# Minibinder mutations against Fusarium 1-acyldihydroxyacetone-phosphate reductase

The binder covered an exposed β-strand of the target, the helices beside it and a stretch near its C-terminus. The target was 1-acyldihydroxyacetone-phosphate reductase from Fusarium, possibly a single domain of it. All structures were predicted, and every effect came from comparing modelled interfaces rather than from measurement.

Target sequence: MKKTVLITGCSIGGLGNALAYEFLKVGYHVIATARDTEKIGPLANKPDVDIFQLDVTLPESISCCLAKIQAMEIKLDILVNNAGCASFNPLVHADVNAAKALYDVNVWGSLRVTQAFIPLLVSSQGVILNIASMAGAVPLAWQGKCLRQFNTL

Starting binder, 89 residues: GFEFELVVDEDGVIRSFAVRDEDGREVPAVSRVSPSGTSVRVELPEANVLYLVLLPAGPLTEEQIEAQRREVAELLREDPAFSPEALRR

In silico complex, binder last:
């Protein structure tokens, strides 16, 4: 039976979409997610791909996605956190405080996804692959704890 | 649970990675920073594996996306944690 990977942020033209193809090449079943699933592109037509809507900044969207995966009765072997690290666009609205708030929500949103899926990954003895940007906080968690990021140089 | 502490220098190179218990004390963990200093692999207590990959600040160019895709593709081929038949129990 194929191992399963969930990848956040799979809109065409991005890293998440490219990684989905790499996982398919090695024989994974891929759950590709995006805020707007119509933007996933031709990946959606590949065999062994399921498409779920997921907005990592919205707790209800996270809960809905988790429930769909649990209903599939599969093991989730890999979580790839890719959304949130590259989707932050604070300059569009020119308000520094609003931009900081969007940054914090998107970073903590990715953390909430990780925490929601941890029980499945413990059950599968699975892997978390976190794609993070040097521009922001690194949202790592395991079993209820957050990474404290700290630059000393 | 556990906390993770990451120290990164001004050039984006990972200088250290530490795991801390719920009291804040450092726990010896099996971790390995990649030769380039752009990623770290951490073995977790329940036989789980955590990878962190650090990307440059700002939007990624097509060249940066392709480079990172290739790095992850190599990881998928080389690390038993990603193998369907790994002996890593």
């Amino acid at each position: 039976m194929k191992k399963t990977v969930l990848i956040t942020g799979c809109s065409i033209g991005g890293l998440g979409n490219a990684l989905a193809y790499e996982f398919l090449k090695v024989g994974y079943h891929v759950i590709a997610t995006a805020r707007d699933t119509e933007k996933i592109g031709p990946l959606a037509n590949k065999p062994d791909v399921d498409i779920f809507q997921l907005d990592v900044t919205l707790p209800e969207s996270i809960s809905c996605c988790l429930a769909k995966i649990q209903a599939m009765e599969i093991k989730l072997d890999i979580l790839v956190n890719n959304a949130g690290c590259a989707s932050f666009n604070p300059l569009v609205h020119a308000d520094v405080n609003a931009a900081k708030a969007l940054y914090d929500v998107n970073v903590w949103g990715s953390l909430r996804v990780t925490q929601a899926f941890i029980p499945l990954l413990v059950s599968s003895q699975g892997v978390i692959l976190n794609i993070a940007s040097m521009a922001g906080a690194v949202p790592l968690a395991w079993q209820g704890k957050c990474l404290r990021q700290f630059n000393t140089l | 649970g556990f906390e993770f502490e990451l120290v990164v220098d001004e050039d984006g190179v990972i200088r250290s990675f530490a795991v801390r218990d719920e009291d804040g004390r450092e726990v010896p963990a099996v971790s390995r920073v990649s030769p380039s200093g752009t990623s770290v692999r951490v073995e977790l207590p329940e036989a789980n594996v955590l990878y962190l990959v650090l990307l440059p600040a700002g939007p990624l160019t097509e060249e940066q996306i392709e480079a990172q895709r290739r790095e992850v593709a190599e990881l998928l081929r080389e690390d038993p944690a990603f193998s369907p038949e790994a002996l890593r129990r």

Each candidate was made from, and compared with, the incumbent, meaning the best design up to that point.

Candidate 1. With L to Y at position 44, the complex was predicted to be less tight than the incumbent's. L44, on the binder's fourth strand, had rested against target W142, whereas tyrosine found no stable partner. The larger, more polar ring may have fitted poorly there. Binder E3 also lost its salt bridge to target R148.

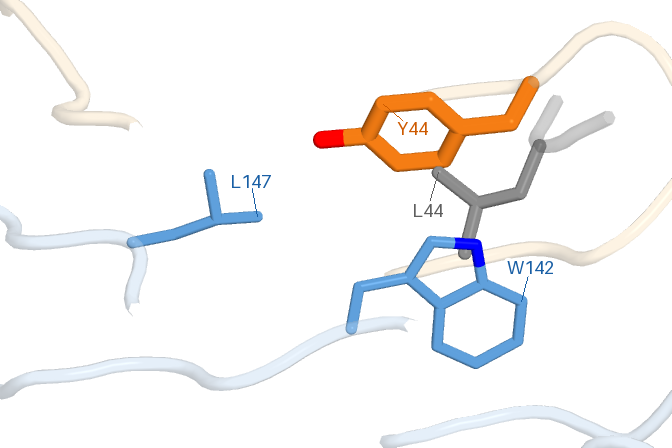
L to Y at position 44 with target W142 and L147, showing the old side chain in gray, the new in orange and target residues in blue. The close-ups each come from a single predicted structure, whose polar contacts are dashed; some don't hold up in repeat predictions, and the text doesn't count them.

Candidate 2. Following A to G at position 81 and P to H at position 84, modelled binding was much weaker. Both loop residues had only grazed the target, around K3 and V127. Histidine leaned on K3, but the binder shifted and its first strand lost backbone hydrogen bonds to target R148 and F150. Either mutation could have loosened the loop.

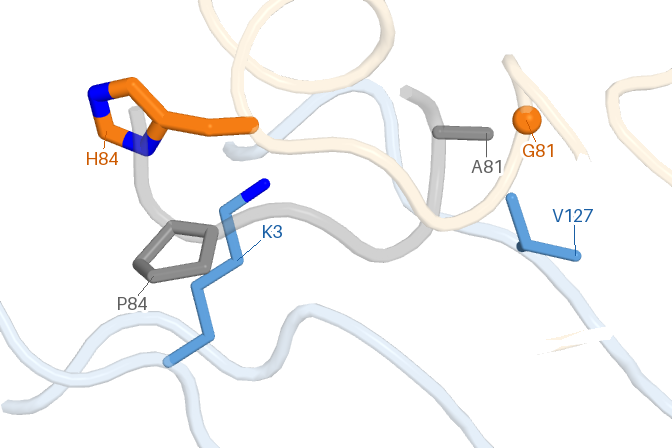
A to G at position 81 and P to H at position 84, with target K3 and V127.

Candidate 3. Binding was evaluated for F to R at position 2 with E to L at position 3, which made little predicted difference. Residue 2 brushed target K145 before and after. Leucine, on the first strand, gave up the salt bridge to target R148, suggesting that this ion pair was dispensable.

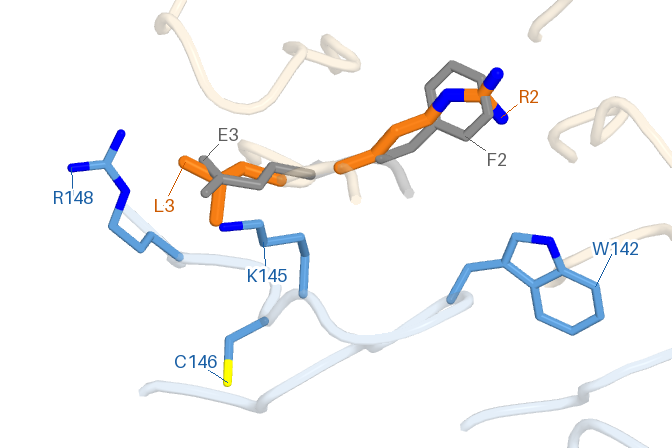
F to R at position 2 and E to L at position 3, with target K145, C146 and R148.

Candidate 4. For L to K at position 50 with Y to Q at position 51, predicted binding deteriorated sharply. Both lay on the binder's fifth strand, which paired with the target's exposed one. L50 had contacted target L140, while Y51 had covered L129 and made backbone hydrogen bonds with I128 and N130. In the shifted pose, lysine met V127 and glutamine hardly reached the target. Polar side chains probably suited this greasy surface poorly.

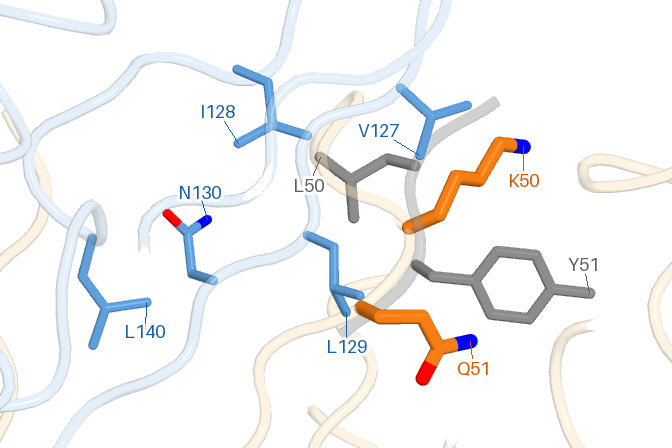
L to K at position 50 and Y to Q at position 51, with target V127 through N130 and L140.

Candidate 5. With E to Q at position 3 and L to I at position 50, the modelled complex was about as tight as the incumbent's. The salt bridge to target R148 went again, along with first-strand backbone bonds. Isoleucine left target L140, but binder Y51 gained a hydrogen bond to target N130. A hydrophobic, strand-favoring replacement at 50 appeared tolerable.

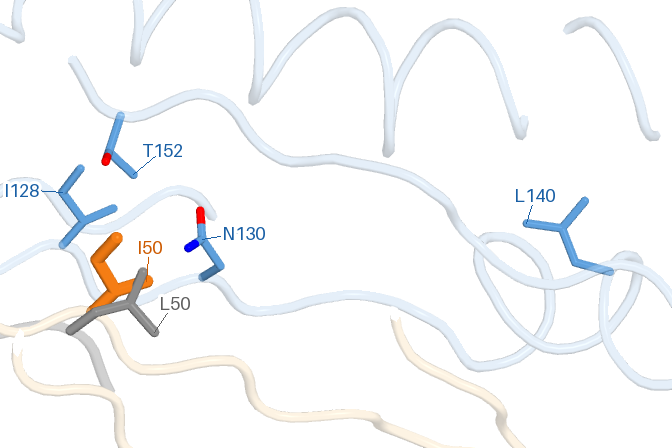
L to I at position 50, with target I128, N130, L140 and T152.

Candidate 6. Following V to S at position 49 and L to F at position 60, predicted binding fell steeply and the binder could not be placed reliably. V49 had paired with the backbone of target G126 and I128 and lain against V127, while loop residue L60 had only skimmed target L15. Serine's lower hydrophobicity and strand preference offered one explanation, though phenylalanine's bulk could also have contributed.

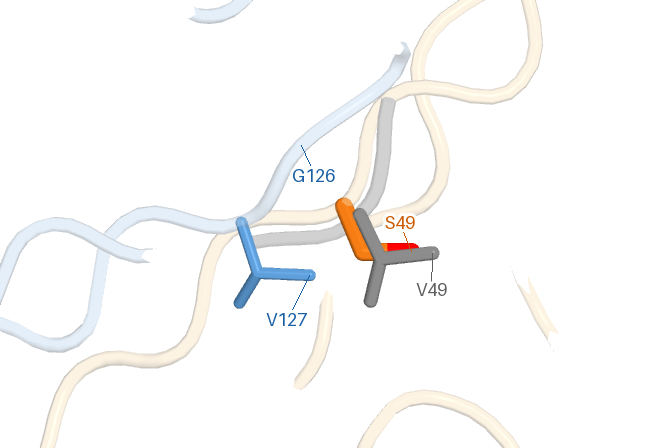
V to S at position 49, with target G126 and V127.

Candidate 7. Binding was evaluated for L to E at position 76, which did severe harm in the prediction and left no dependable pose. From the binder's helix, L76 had nestled against target E22, F23 and V26. Glutamate would have put a charge on a largely nonpolar patch beside another acid, a likely cause of the loss.

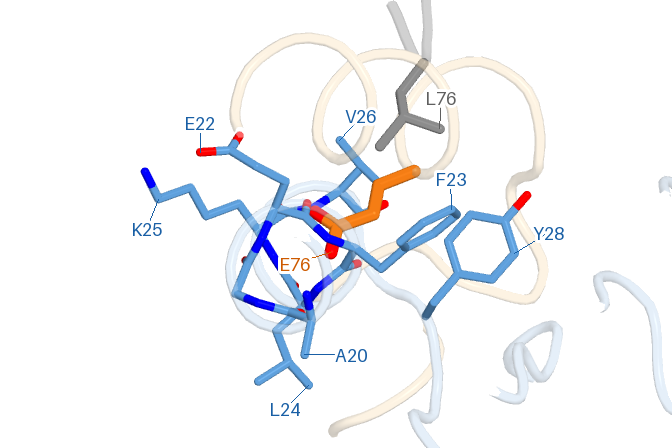
L to E at position 76, laid onto the incumbent's pose, with target E22, F23 and V26.

Candidate 8. For E to I at position 5 with L to K at position 52, expected binding deteriorated greatly. E5 had been peripheral, and isoleucine made no lasting contact. Fifth-strand L52 had sat against target N130, V138 and L140. Lysine instead bonded through its backbone to N130 and A132 as the pose moved. The strand apparently slipped register, perhaps to keep the charge away from nonpolar neighbors.

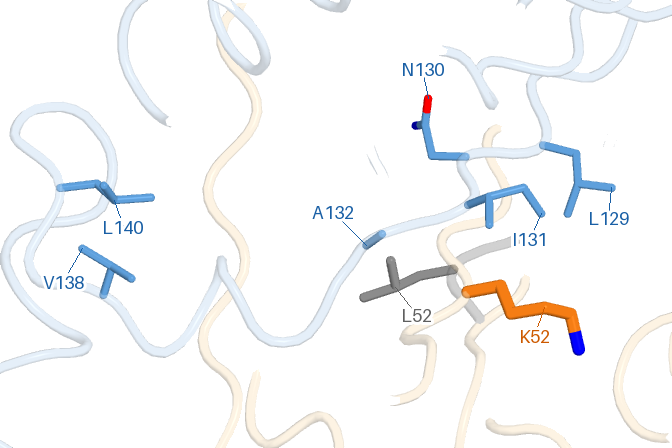
L to K at position 52, with target N130, I131, A132, V138 and L140.

Candidate 9. With V to S at position 7 and N to S at position 48, the complex was predicted to be looser than the incumbent's. First-strand residue 7 lost touch with target T152. Near the start of the fifth strand, N48 had hydrogen-bonded to the backbone of target L121 and G126. Serine, probably too short, kept neither bond.

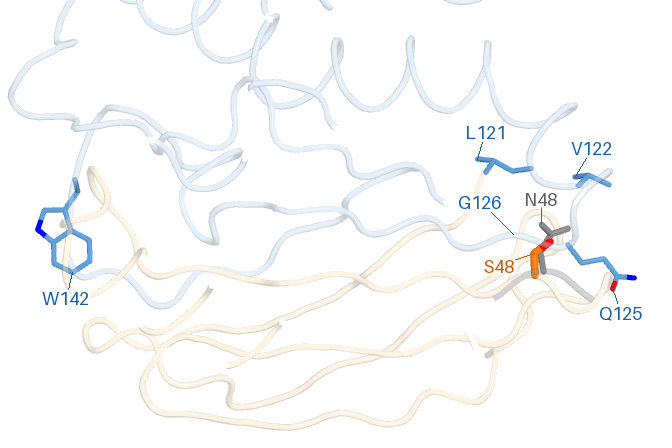
N to S at position 48, with target L121, Q125, G126 and W142.

Candidate 10. Following P to Q at position 56 and R to Y at position 69, modelled binding was far weaker, with no trustworthy placement. Loop residue P56 had scarcely met target S133. Helix residue R69 had lain across target A18 and formed a salt bridge with E22. Tyrosine could not supply that charge, although losing proline's rigidity may also have mattered.

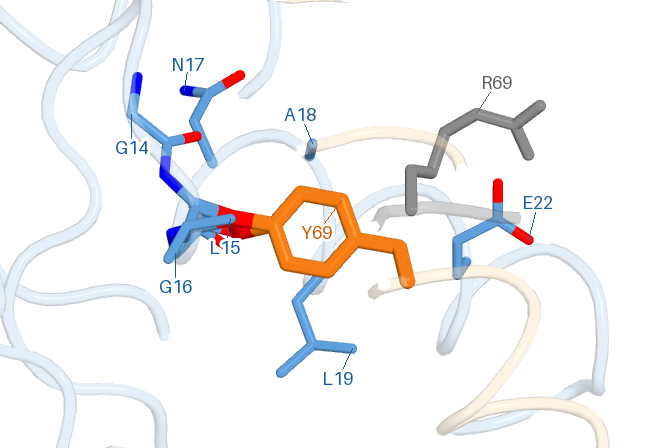
R to Y at position 69, with target L15, A18 and E22.

Candidate 11. Binding was evaluated for E to M at binder position 22, which neither helped nor hurt appreciably in the prediction. Neither side chain at this loop site engaged the target consistently.

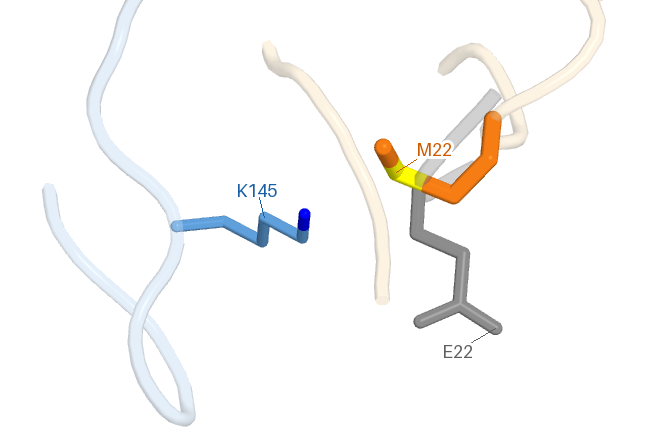
E to M at binder position 22, with target K145.

Candidate 12. For N to D at position 48 with Q to N at position 68, predicted binding deteriorated drastically and no credible pose remained. Aspartate lacked the amide with which N48 could donate hydrogen bonds to the target backbone. In the helix, the shorter asparagine may also have fallen short of target L15, which Q68 had covered.

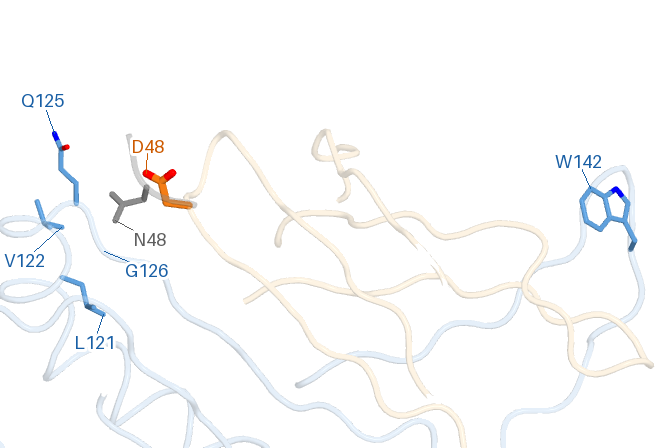
N to D at position 48, with target L121, Q125 and G126.

Candidate 13. With E to F at position 10 and V to Y at position 53, the modelled complex was much less tight than the incumbent's, and its arrangement was uncertain. Loop residue E10 had touched target L153. V53 had paired with the backbone of target N130 and A132 and fitted against I131, where tyrosine may have been too large.

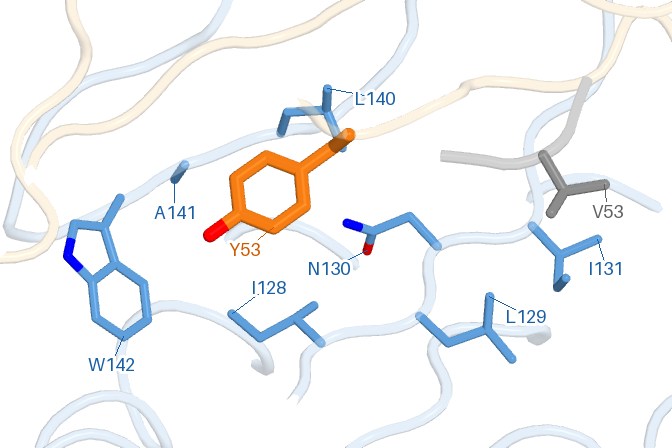
V to Y at position 53, laid onto the incumbent's pose, with target N130 and I131.

Candidate 14. Following A to S at position 47, the binder was predicted to bind more strongly. At the start of the fifth strand, alanine had barely reached target Q125, whereas serine settled against it. A small hydroxyl plausibly suited this polar neighbor, though no hydrogen bond was seen. This candidate became the incumbent.

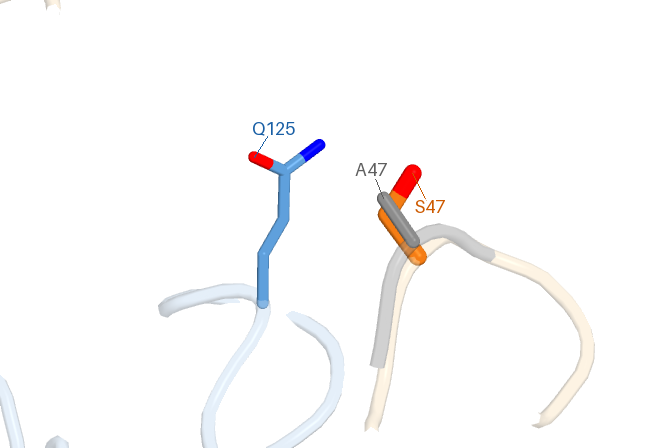
A to S at position 47, with target Q125.

Candidate 15. Binding was evaluated for V to L at position 49, which hurt predicted binding. Leucine kept valine's backbone bonds and its contact with target V127, so local contacts did not explain the result. Farther away, binder E5 and L6 lost the incumbent's links to target R148. Like serine, leucine lacked valine's β-branching, which may have steadied the strand.

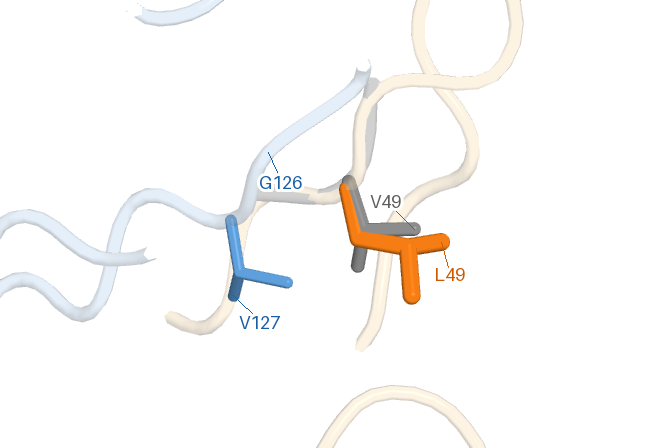
V to L at position 49, with target G126 and V127.

Candidate 16. For F to E at position 2 with S to E at position 83, predicted binding improved. Residue 2 gave up its contact with target K145. Loop residue 83 kept its backbone hydrogen bond to target K3 but lost one to Y28, while binder E85 gained a bond to the backbone of target M1. Extra negative charge may have suited the target's lysine-rich N-terminus, but neither mutation was tested alone. Both were carried forward.

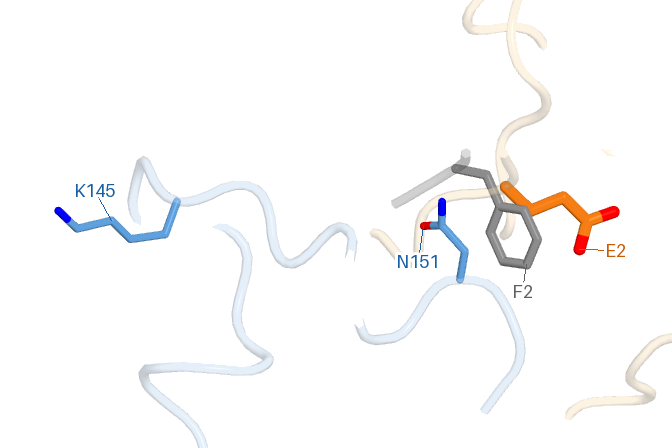
F to E at position 2, with target K145 and N151.

Candidate 16 was the best design overall, combining glutamates at 2 and 83 with serine at 47. Its interface was confidently modelled, and it was predicted to bind better than the starting design.

Final binder: GEEFELVVDEDGVIRSFAVRDEDGREVPAVSRVSPSGTSVRVELPESNVLYLVLLPAGPLTEEQIEAQRREVAELLREDPAFEPEALRR

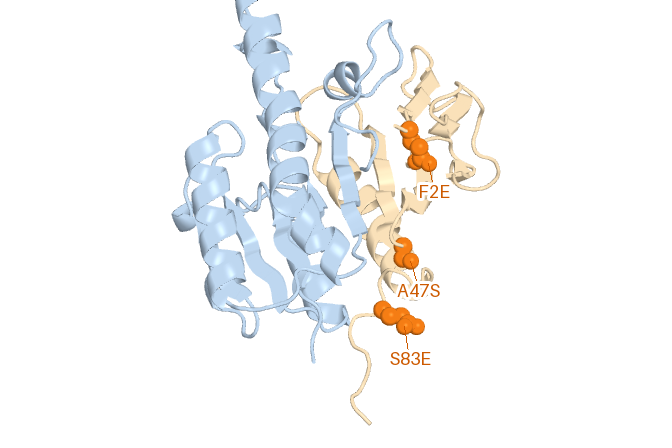
The final complex, with the target in pale blue, the binder in pale orange and side chains that differ from the start as orange spheres.

Against this target, the predictions favored a binder strand paired with target G126 through M134. It did best with serine at 47, an amide at 48, valine at 49 and 53, and hydrophobic or aromatic residues at 50 to 52. On the binder's helix, they favored leucine at 76 against target F23 and V26, and probably arginine at 69 opposite target E22. The following loop held the target's N-terminal region through F82 to E85, and accepted glutamate at 83. The binder's first-strand salt bridges appeared expendable. The predictions argued against charge on the nonpolar patches and larger side chains at 44 or 49. They also suggested avoiding bulk at 53 and a loosened loop around 81 to 84, although these and several other preferences rested on paired mutations.